The target was intercellular adhesion molecule 3-like, from Pelecaniformes, possibly a single domain of it.

Target sequence: RPVPCRVSISPQEPTVEFGTSLLLNCTSTCRNYSQLNWEVSTTKMGTRGPGWVSLNIPNVTDWSLKIHCFGIFGAQRDISTTILRAY

Starting antibody Fv, with heavy (H:) and light (L:) chains each numbered sequentially: VH: QVHLVQSGSELKKPGASVKVSCKASGYSSDSNFVKWVRQAPGQGLEWMGWILPNDSVNAYAQGFTGRFVFSLDTSVDTAFLEISSLKTEDTGIYYCATNYDDDDDDVQSFFLSLLVWGRGTLVTVSS VL: QSVLTQPPSASGTPGQSVNISCSGSSSNDDFLFVYWYQQLPGTAPKLLIYRDDHRPSGVPDRFSGSKSDTSASLAISGLRSEDEADYYCATTDAENFDTLFGGGTKLTVL

The predicted pose of the binder on its target:
């Protein structure tokens, strides 16, 4: 049975000082995806490479922000979710 | 701004086929889902599924896995919905929608949303 | 066919506030953000609220969304006659990435 493709967010439990920037990364265990992308309310910039996509949140103004990363691998889908907490 | 231009109304008899087009202007092909939604007369919105341009990856909602086919021609930025063996129950407005956002200042990801909608194509199936 | 339940109708007078509820939405692993769509009579739906409580550019701030663990709500303050429309909540099934629409709420402005 083939190993399922997975996506992961790093850091897994992100925290950041309110009003400052944070960089997150999403990685995929498989390279042949048709989508590897963030689903978040305040995305400004990111970069991507083989098996990964970054998310730069340049000014965190939410005390709590739900962030998803998803991948589409043919018929398979995977999603990873975290909550960014500001202090 | 992205606009989705859908083909005109169709009047068909049961058993016929129809092919609805959805042409994008300013469309970014490899990042955006093309999503299909049906609305029967006087009813709510009904999810049909989606297609991604790359590798023709698609998904059909339950109830739409047979007679309904999504396709895409990236050379003309046009998505298609083909419905075969039409039934009177297929009467309704068929919308295409996408997650595309052409505003690059403070752009937010809408990949799982229905940000831009076509105006819909009315398909009427009657004897 | 997870069901998002909305009241079939709501009403208010110009200048008032109205809330439209959406039950069955959840923060568990099966569902993602909640979205709201406005459908004016005879027109295509329009995205009104995304990711629970955010507005796309061009949507006035008198429209607001909120979400708890078990429900979501669309609030419309300063109600205007042009707000008379059908309103749909929606979420995304995390397993299949299908959109799950609520049944819709017909808002009447008297």
């Amino acid at each position: 049975r083939p190993v399922p493709c997975r996506v992961s967010i790093s850091p897994q439990e992100p925290t950041v000082e309110f009003g400052t920037s944070l960089l997150l990364n999403c990685t995929s265990t498989c390279r042949n995806y048709s989508q590897l992308n963030w689903e978040v309310s305040t995305t400004k910039m990111g970069t991507r490479g083989p098996g990964w996509v970054s998310l730069n949140i340049p000014n965190v103004t939410d005390w709590s922000l739900k962030i998803h990363c998803f991948g589409i691998f043919g018929a398979q889908r995977d999603i990873s979710t975290t909550i960014l907490r500001a202090y | 701004q992205v606009h989705l231009v859908q083909s005109g109304s169709e009047l068909k008899k049961p058993g016929a086929s129809v092919k609805v087009s959805c042409k994008a202007s300013g469309y970014s092909s490899d990042s955006n889902f093309v999503k299909w939604v049906r609305q029967a007369p006087g009813q709510g919105l009904e999810w049909m599924g989606w297609i991604l341009p790359n590798d023709s990856v698609n998904a059909y909602a339950q109830g739409f896995t047979g007679r309904f086919v999504f396709s895409l021609d990236t050379s003309v930025d046009t998505a298609f919905l083909e419905i075969s063996s039409l039934k009177t129950e297929d009467t309704g407005i068929y919308y295409c929608a996408t997650n595309y956002d052409d505003d690059d200042d403070d752009v937010q990801s809408f990949f799982l949303s229905l940000l831009v909608w076509g105006r819909g194509t009315l398909v009427t199936v009657s004897s | 066919q997870s069901v998002l339940t909305q009241p079939p109708s709501a009403s208010g007078t110009p200048g008032q506030s109205v809330n439209i509820s959406c039950s069955g939405s959840s923060s568990n692993d099966d569902f993602l953000f909640v979205y709201w769509y406005q459908q004016l009579p005879g027109t295509a739906p329009k995205l009104l609220i995304y990711r629970d409580d955010h507005r796309p550019s061009g949507v006035p701030d008198r429209f607001s969304g909120s979400k708890s663990d078990t429900s979501a709500s669309l609030a419309i303050s300063g109600l205007r006659s042009e707000d008379e429309a059908d309103y749909y909540c929606a979420t995304t099934d995390a397993e299949n990435f299908d959109t799950l629409f609520g049944g819709g709420t017909k808002l009447t402005v008297l």

Every structure and binding outcome described here was computed, not measured.

## Candidate 1

Mutating H:aspartate 105 to glutamine, H:phenylalanine 110 to histidine and L:serine 27 to tryptophan left predicted binding unchanged. H:Asp105, in CDR-H3, gave up its salt bridge to target Lys44, while the other two new side chains only grazed the target. Contacts gained elsewhere, with target Val40 and Ser41, may have compensated. The starting design was kept.

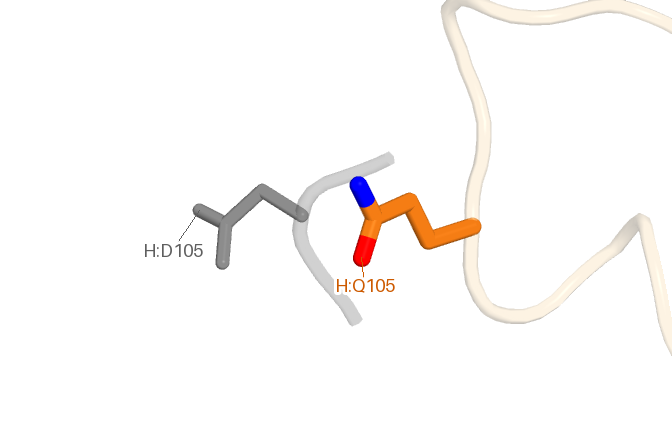
H:Asp105 to glutamine, with no target residue near enough to draw; close-ups show old side chains gray, new ones orange and target residues blue. Only one of the repeated predictions is pictured each time, with dashes for its possible hydrogen bonds; some don't hold up in repeat predictions, and the text doesn't count them.

## Candidate 2

Changing L:tyrosine 50 to phenylalanine was predicted to be tolerated. Without its hydroxyl, this framework residue no longer rested against target Ser41, suggesting that the contact contributed little. The mutation was not retained.

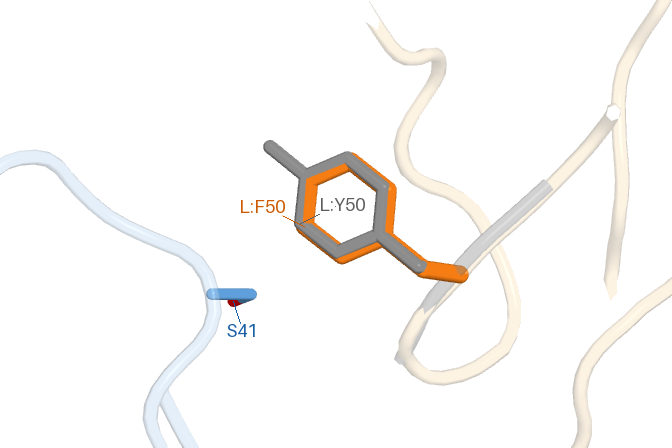
L:Tyr50 to phenylalanine, beside target Ser41.

## Candidate 3

With H:serine 31 to glycine, H:leucine 112 to asparagine and L:phenylalanine 33 to tyrosine, the candidate ranked about level with the start. Position H:31 lost a backbone hydrogen bond to target Gln35, H:112 let go of target Glu39 and Phe70, and L:33 lost target Lys66. The contacts did not explain why these losses cost so little. None of the mutations was kept.

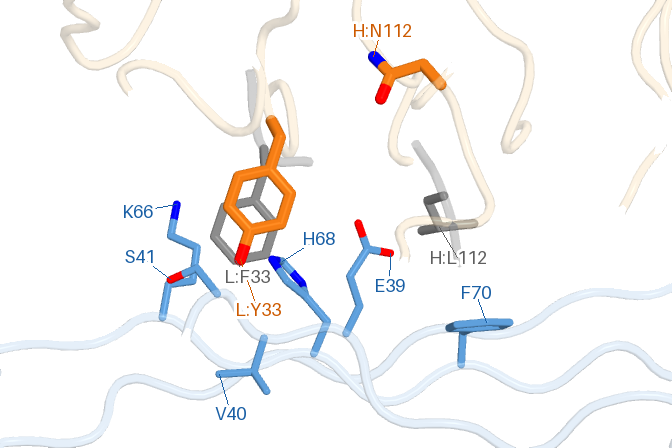
L:Phe33 to tyrosine and H:Leu112 to asparagine, near target Glu39, His68 and Phe70.

## Candidate 4

Combining H:leucine 52 to alanine, L:serine 27 to proline and L:leucine 32 to glutamate gave a poorer predicted binder, which was set aside. H:Leu52 had lain against target Gln35 and Ile72, and L:Leu32 against target His68 and Ile79. Shrinking one leucine and charging the other may have spoiled this packing, but no reliable complex emerged to check against.

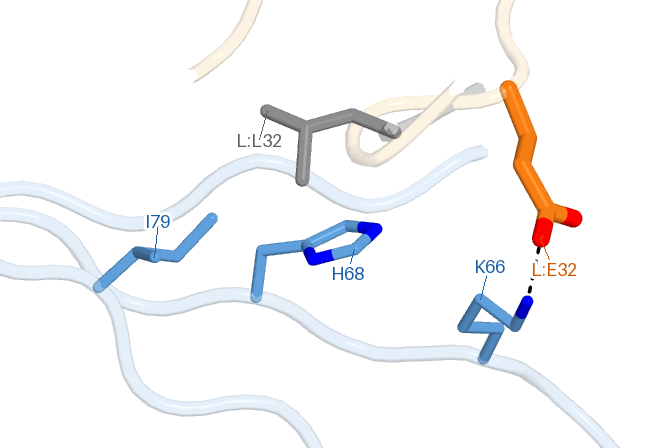
L:Leu32 to glutamate, with target Lys66, His68 and Ile79.

## Candidate 5

Predicted affinity was far lower after mutating H:phenylalanine 33 to isoleucine, H:aspartate 106 to glutamine and L:phenylalanine 97 to lysine. Both rings had covered target Phe70 and Ile72, and L:Phe97, in CDR-L3, also reached target Arg77 and Ile79. Lysine would bring positive charge to a hydrophobic patch beside an arginine, although the binder's placement was too uncertain to confirm this. The starting design stayed.

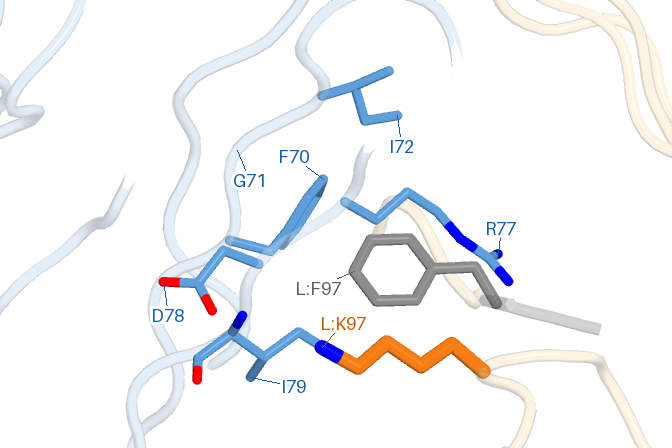
L:Phe97 to lysine, with target Phe70, Ile72, Arg77 and Ile79.

## Candidate 6

Together, H:asparagine 32 to isoleucine, H:aspartate 106 to leucine and L:leucine 32 to tyrosine were predicted to be severely damaging, and were dropped. Only L:Leu32 had made steady target contacts. A ring might fit poorly against target His68 and Ile79, but without a dependable model, effects on the heavy-chain loops were also possible.

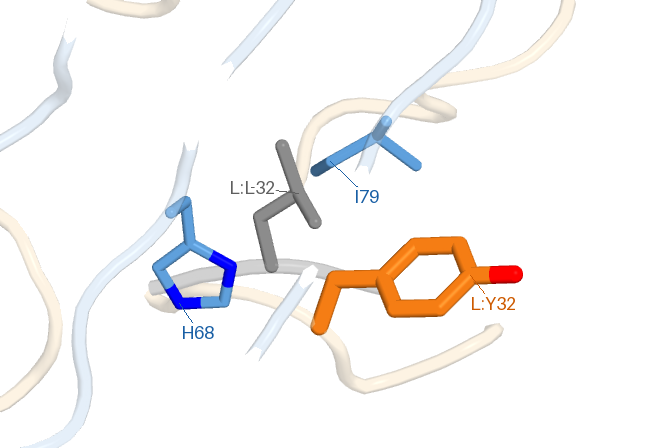
L:Leu32 to tyrosine, beside target His68 and Ile79.

## Candidate 7

The candidate carrying H:phenylalanine 110 to glutamine, L:leucine 32 to phenylalanine and L:phenylalanine 97 to tyrosine ranked far lower and was discarded. No convincing binding mode was found. Both light-chain residues had touched target Ile79, so added bulk or a buried hydroxyl may have disturbed that patch.

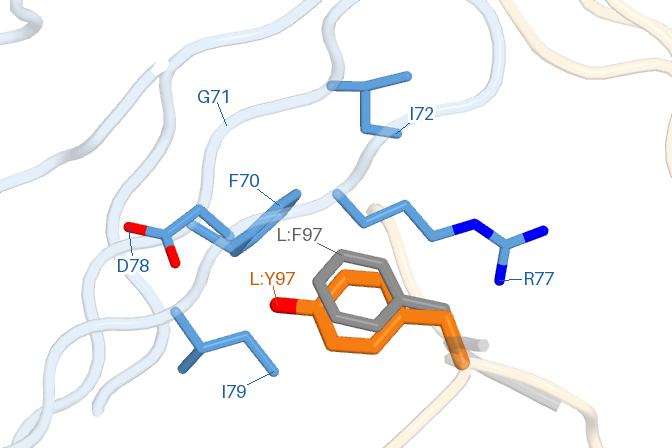
L:Phe97 to tyrosine, with target Phe70, Ile72, Arg77 and Ile79.

## Candidate 8

Mutating H:leucine 52 to isoleucine greatly improved predicted binding. This CDR-H2 residue still met target Gln35 and Ile72, but nearby H:Asn54 now touched target Ser34 and hydrogen-bonded to Gln35. H:Ser109 gained a backbone hydrogen bond with target Val40, while L:Tyr35 lost its bond to target Glu39. Isoleucine branches closer to the backbone than leucine, which may have seated the loop better. This became the best design so far.

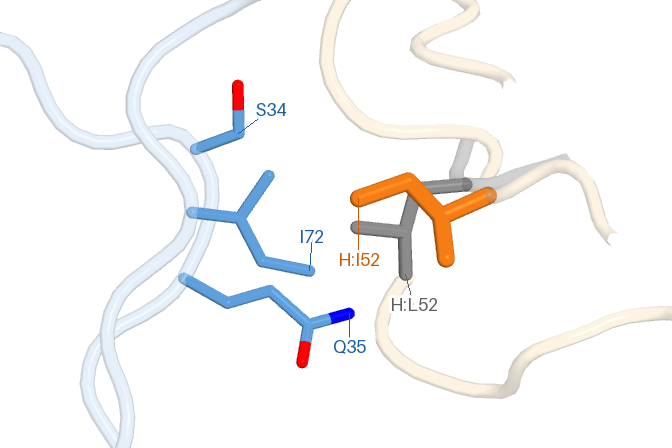
H:Leu52 to isoleucine, with target Ser34, Gln35 and Ile72.

## Candidate 9

The combination of H:valine 34 to isoleucine, H:leucine 112 to phenylalanine and L:histidine 54 to asparagine was predicted to be advantageous. H:Ile34 made no steady target contact. H:Phe112 kept leucine's packing against target Glu39 and Phe70 but not its backbone hydrogen bond, and L:Asn54 gained a bond to the backbone of target Ser41. The binder shifted, and the CDR-H3 backbone formed hydrogen bonds with target Trp38 and Arg48. All three mutations were carried forward.

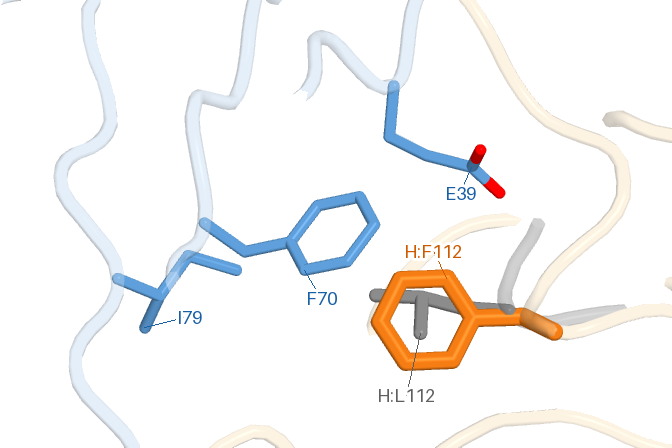
H:Leu112 to phenylalanine, with target Glu39, Phe70 and Ile79.

## Candidate 10

Mutating H:aspartate 105 to serine, H:glutamine 108 to threonine and L:asparagine 96 to threonine left predicted affinity about the same. The shorter H:Thr108 kept target Trp38 but lost Val40, and H:Ser105 only brushed the target. L:Thr96 preserved a hydrogen bond to target Arg77 through its backbone, which needs no particular side chain. Candidate 9 remained the best design so far.

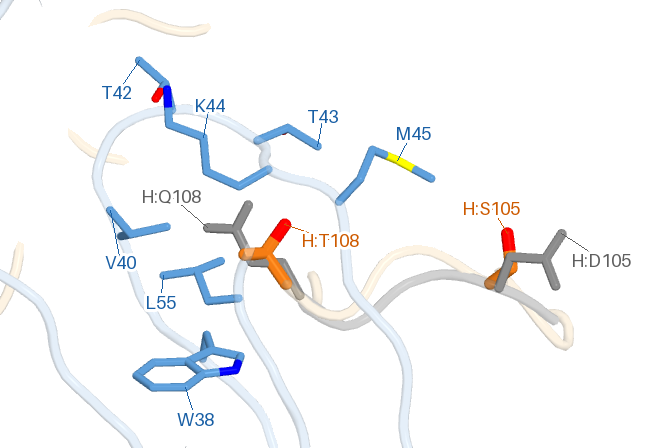
H:Gln108 to threonine and H:Asp105 to serine, near target Trp38, Val40 and Met45.

## Candidate 11

Changing H:serine 31 to glycine, H:alanine 59 to glycine and L:phenylalanine 97 to valine produced a much poorer predicted binder, which was not kept. The complex could not be modelled reliably. The heavy-chain residues had hardly touched the target, so losing the broad packing of L:Phe97 was the likelier cause, though glycines can also loosen loops.

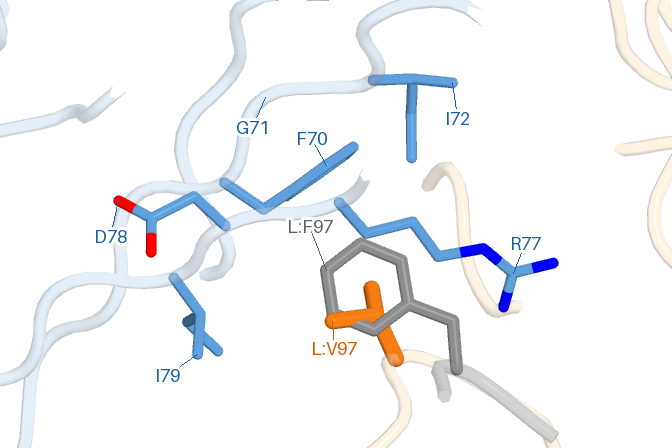
L:Phe97 to valine, with target Phe70, Ile72, Arg77 and Ile79.

## Candidate 12

Reverting H:phenylalanine 112 to leucine sharply reduced predicted binding. Leucine still touched target Glu39 and Phe70 and even regained its backbone hydrogen bond, but H:Asp106 and H:Val107 lost their bonds to target Arg48 and Trp38. The ring therefore seemed to support the CDR-H3 arrangement reached in candidate 9, which could explain why this position was more forgiving in candidate 3. Phenylalanine stayed.

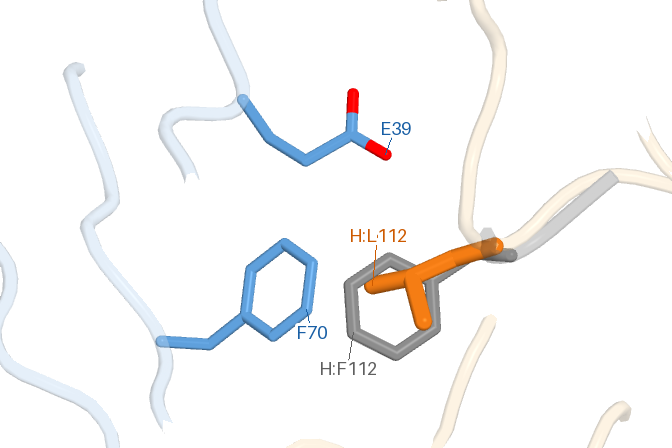
H:Phe112 to leucine, beside target Glu39 and Phe70.

## Candidate 13

With H:valine 107 to tyrosine, L:phenylalanine 33 to leucine and L:asparagine 96 to threonine, the design ranked higher. H:Tyr107 stayed against target Gly46 and Thr47, left Trp38 and Val53, and made a backbone hydrogen bond to Lys44. L:Leu33 kept target Glu39, Val40 and Ser41 but released His68, while L:Thr96 held the bond to target Arg77. L:Asp52 gained contact with target Ser41. No mutation could be credited alone, and all three entered the best design so far.

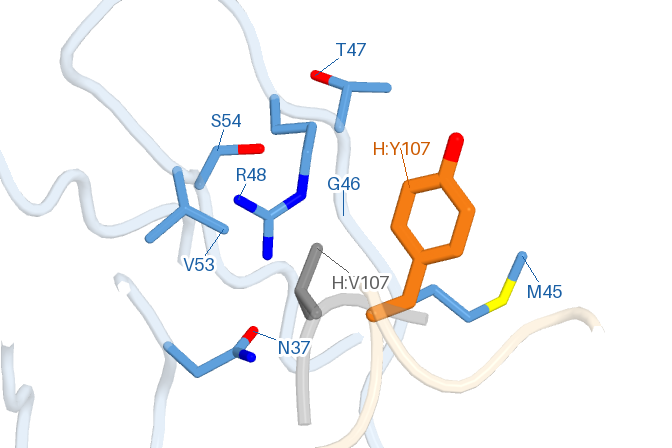
H:Val107 to tyrosine, with target Gly46, Thr47 and Val53.

## Candidate 14

Predicted affinity was much lower with H:glutamine 108 to glutamate, H:phenylalanine 112 to tyrosine and L:threonine 96 to glutamine, so none was kept. H:Glu108 only skimmed target Lys44, and H:Tyr112 retained the old packing, although its hydroxyl may have been awkward to bury. L:Gln96 lost the bond to target Arg77 and neighbouring L:Phe97 lost target Ile72, suggesting that CDR-L3 had been displaced.

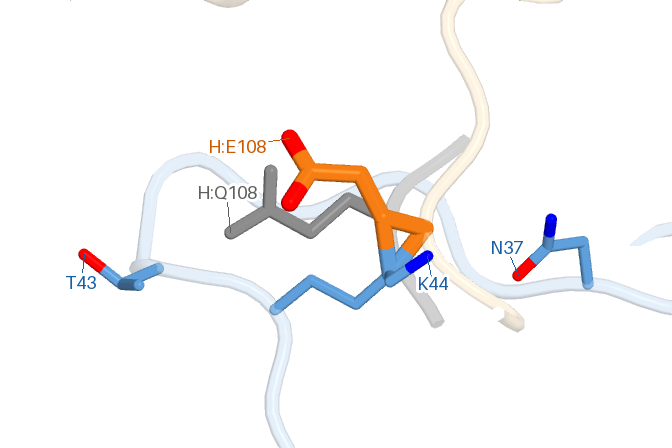
H:Gln108 to glutamate, near target Asn37, Thr43 and Lys44.

## Candidate 15

Mutating H:tyrosine 107 to asparagine, L:arginine 51 to lysine and L:aspartate 52 to serine was predicted to be tolerated. H:Asn107 left the target's Lys44–Thr47 loop for Gln35, L:Lys51 lost arginine's bond to the target Val40 backbone, and L:Ser52 scarcely reached target Ser41. A new salt bridge from H:Asp106 to target Arg48 may have offset these losses. The mutations were not adopted.

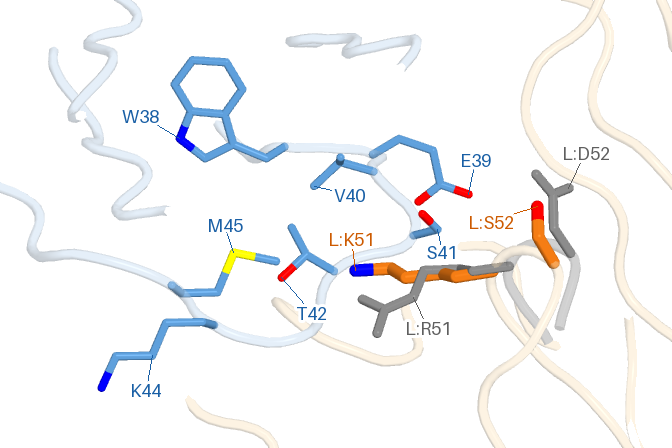
L:Arg51 to lysine and L:Asp52 to serine, near target Glu39, Val40 and Ser41.

## What the predictions favored

Candidate 13 was the best overall, ranking far higher than the start with a confidently modelled interface. It carried H:Ile34, H:Ile52, H:Tyr107, H:Phe112, L:Leu33, L:Asn54 and L:Thr96.

Final sequence: VH: QVHLVQSGSELKKPGASVKVSCKASGYSSDSNFIKWVRQAPGQGLEWMGWIIPNDSVNAYAQGFTGRFVFSLDTSVDTAFLEISSLKTEDTGIYYCATNYDDDDDDYQSFFFSLLVWGRGTLVTVSS VL: QSVLTQPPSASGTPGQSVNISCSGSSSNDDFLLVYWYQQLPGTAPKLLIYRDDNRPSGVPDRFSGSKSDTSASLAISGLRSEDEADYYCATTDAETFDTLFGGGTKLTVL

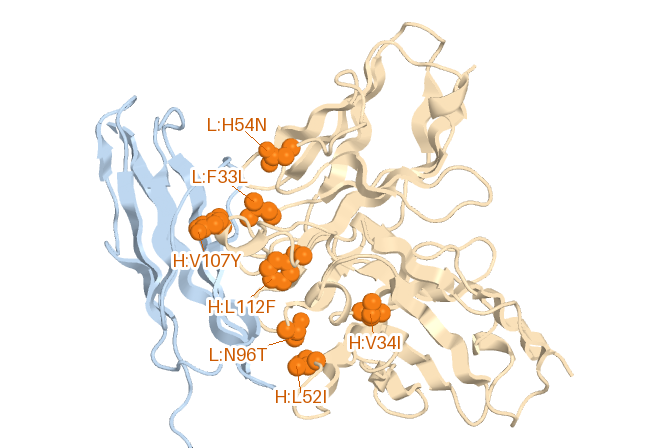
The final complex, with the target pale blue, the binder pale orange and mutated side chains as orange spheres.

The predictions favored hydrophobic cover over the target's strand residues Phe70, Ile72 and Ile79, supplied by H:Trp50, H:Phe111, H:Phe112, L:Leu32 and L:Phe97. Single mutations gave the clearest preferences: isoleucine over leucine at H:52, and phenylalanine over leucine at H:112 once the binder had shifted.

Around this core, the favored design hydrogen-bonded to target Glu39 through L:Tyr35 and to the target's Val40–Ser41 backbone through L:Arg51 and L:Asn54. CDR-H3 met the target's Lys44–Arg48 loop, where varied side chains were tolerated at H:105 and H:107.

The predictions argued against replacing L:Leu32 or L:Phe97, even conservatively. Every candidate that did so ranked lower, although each also carried other mutations.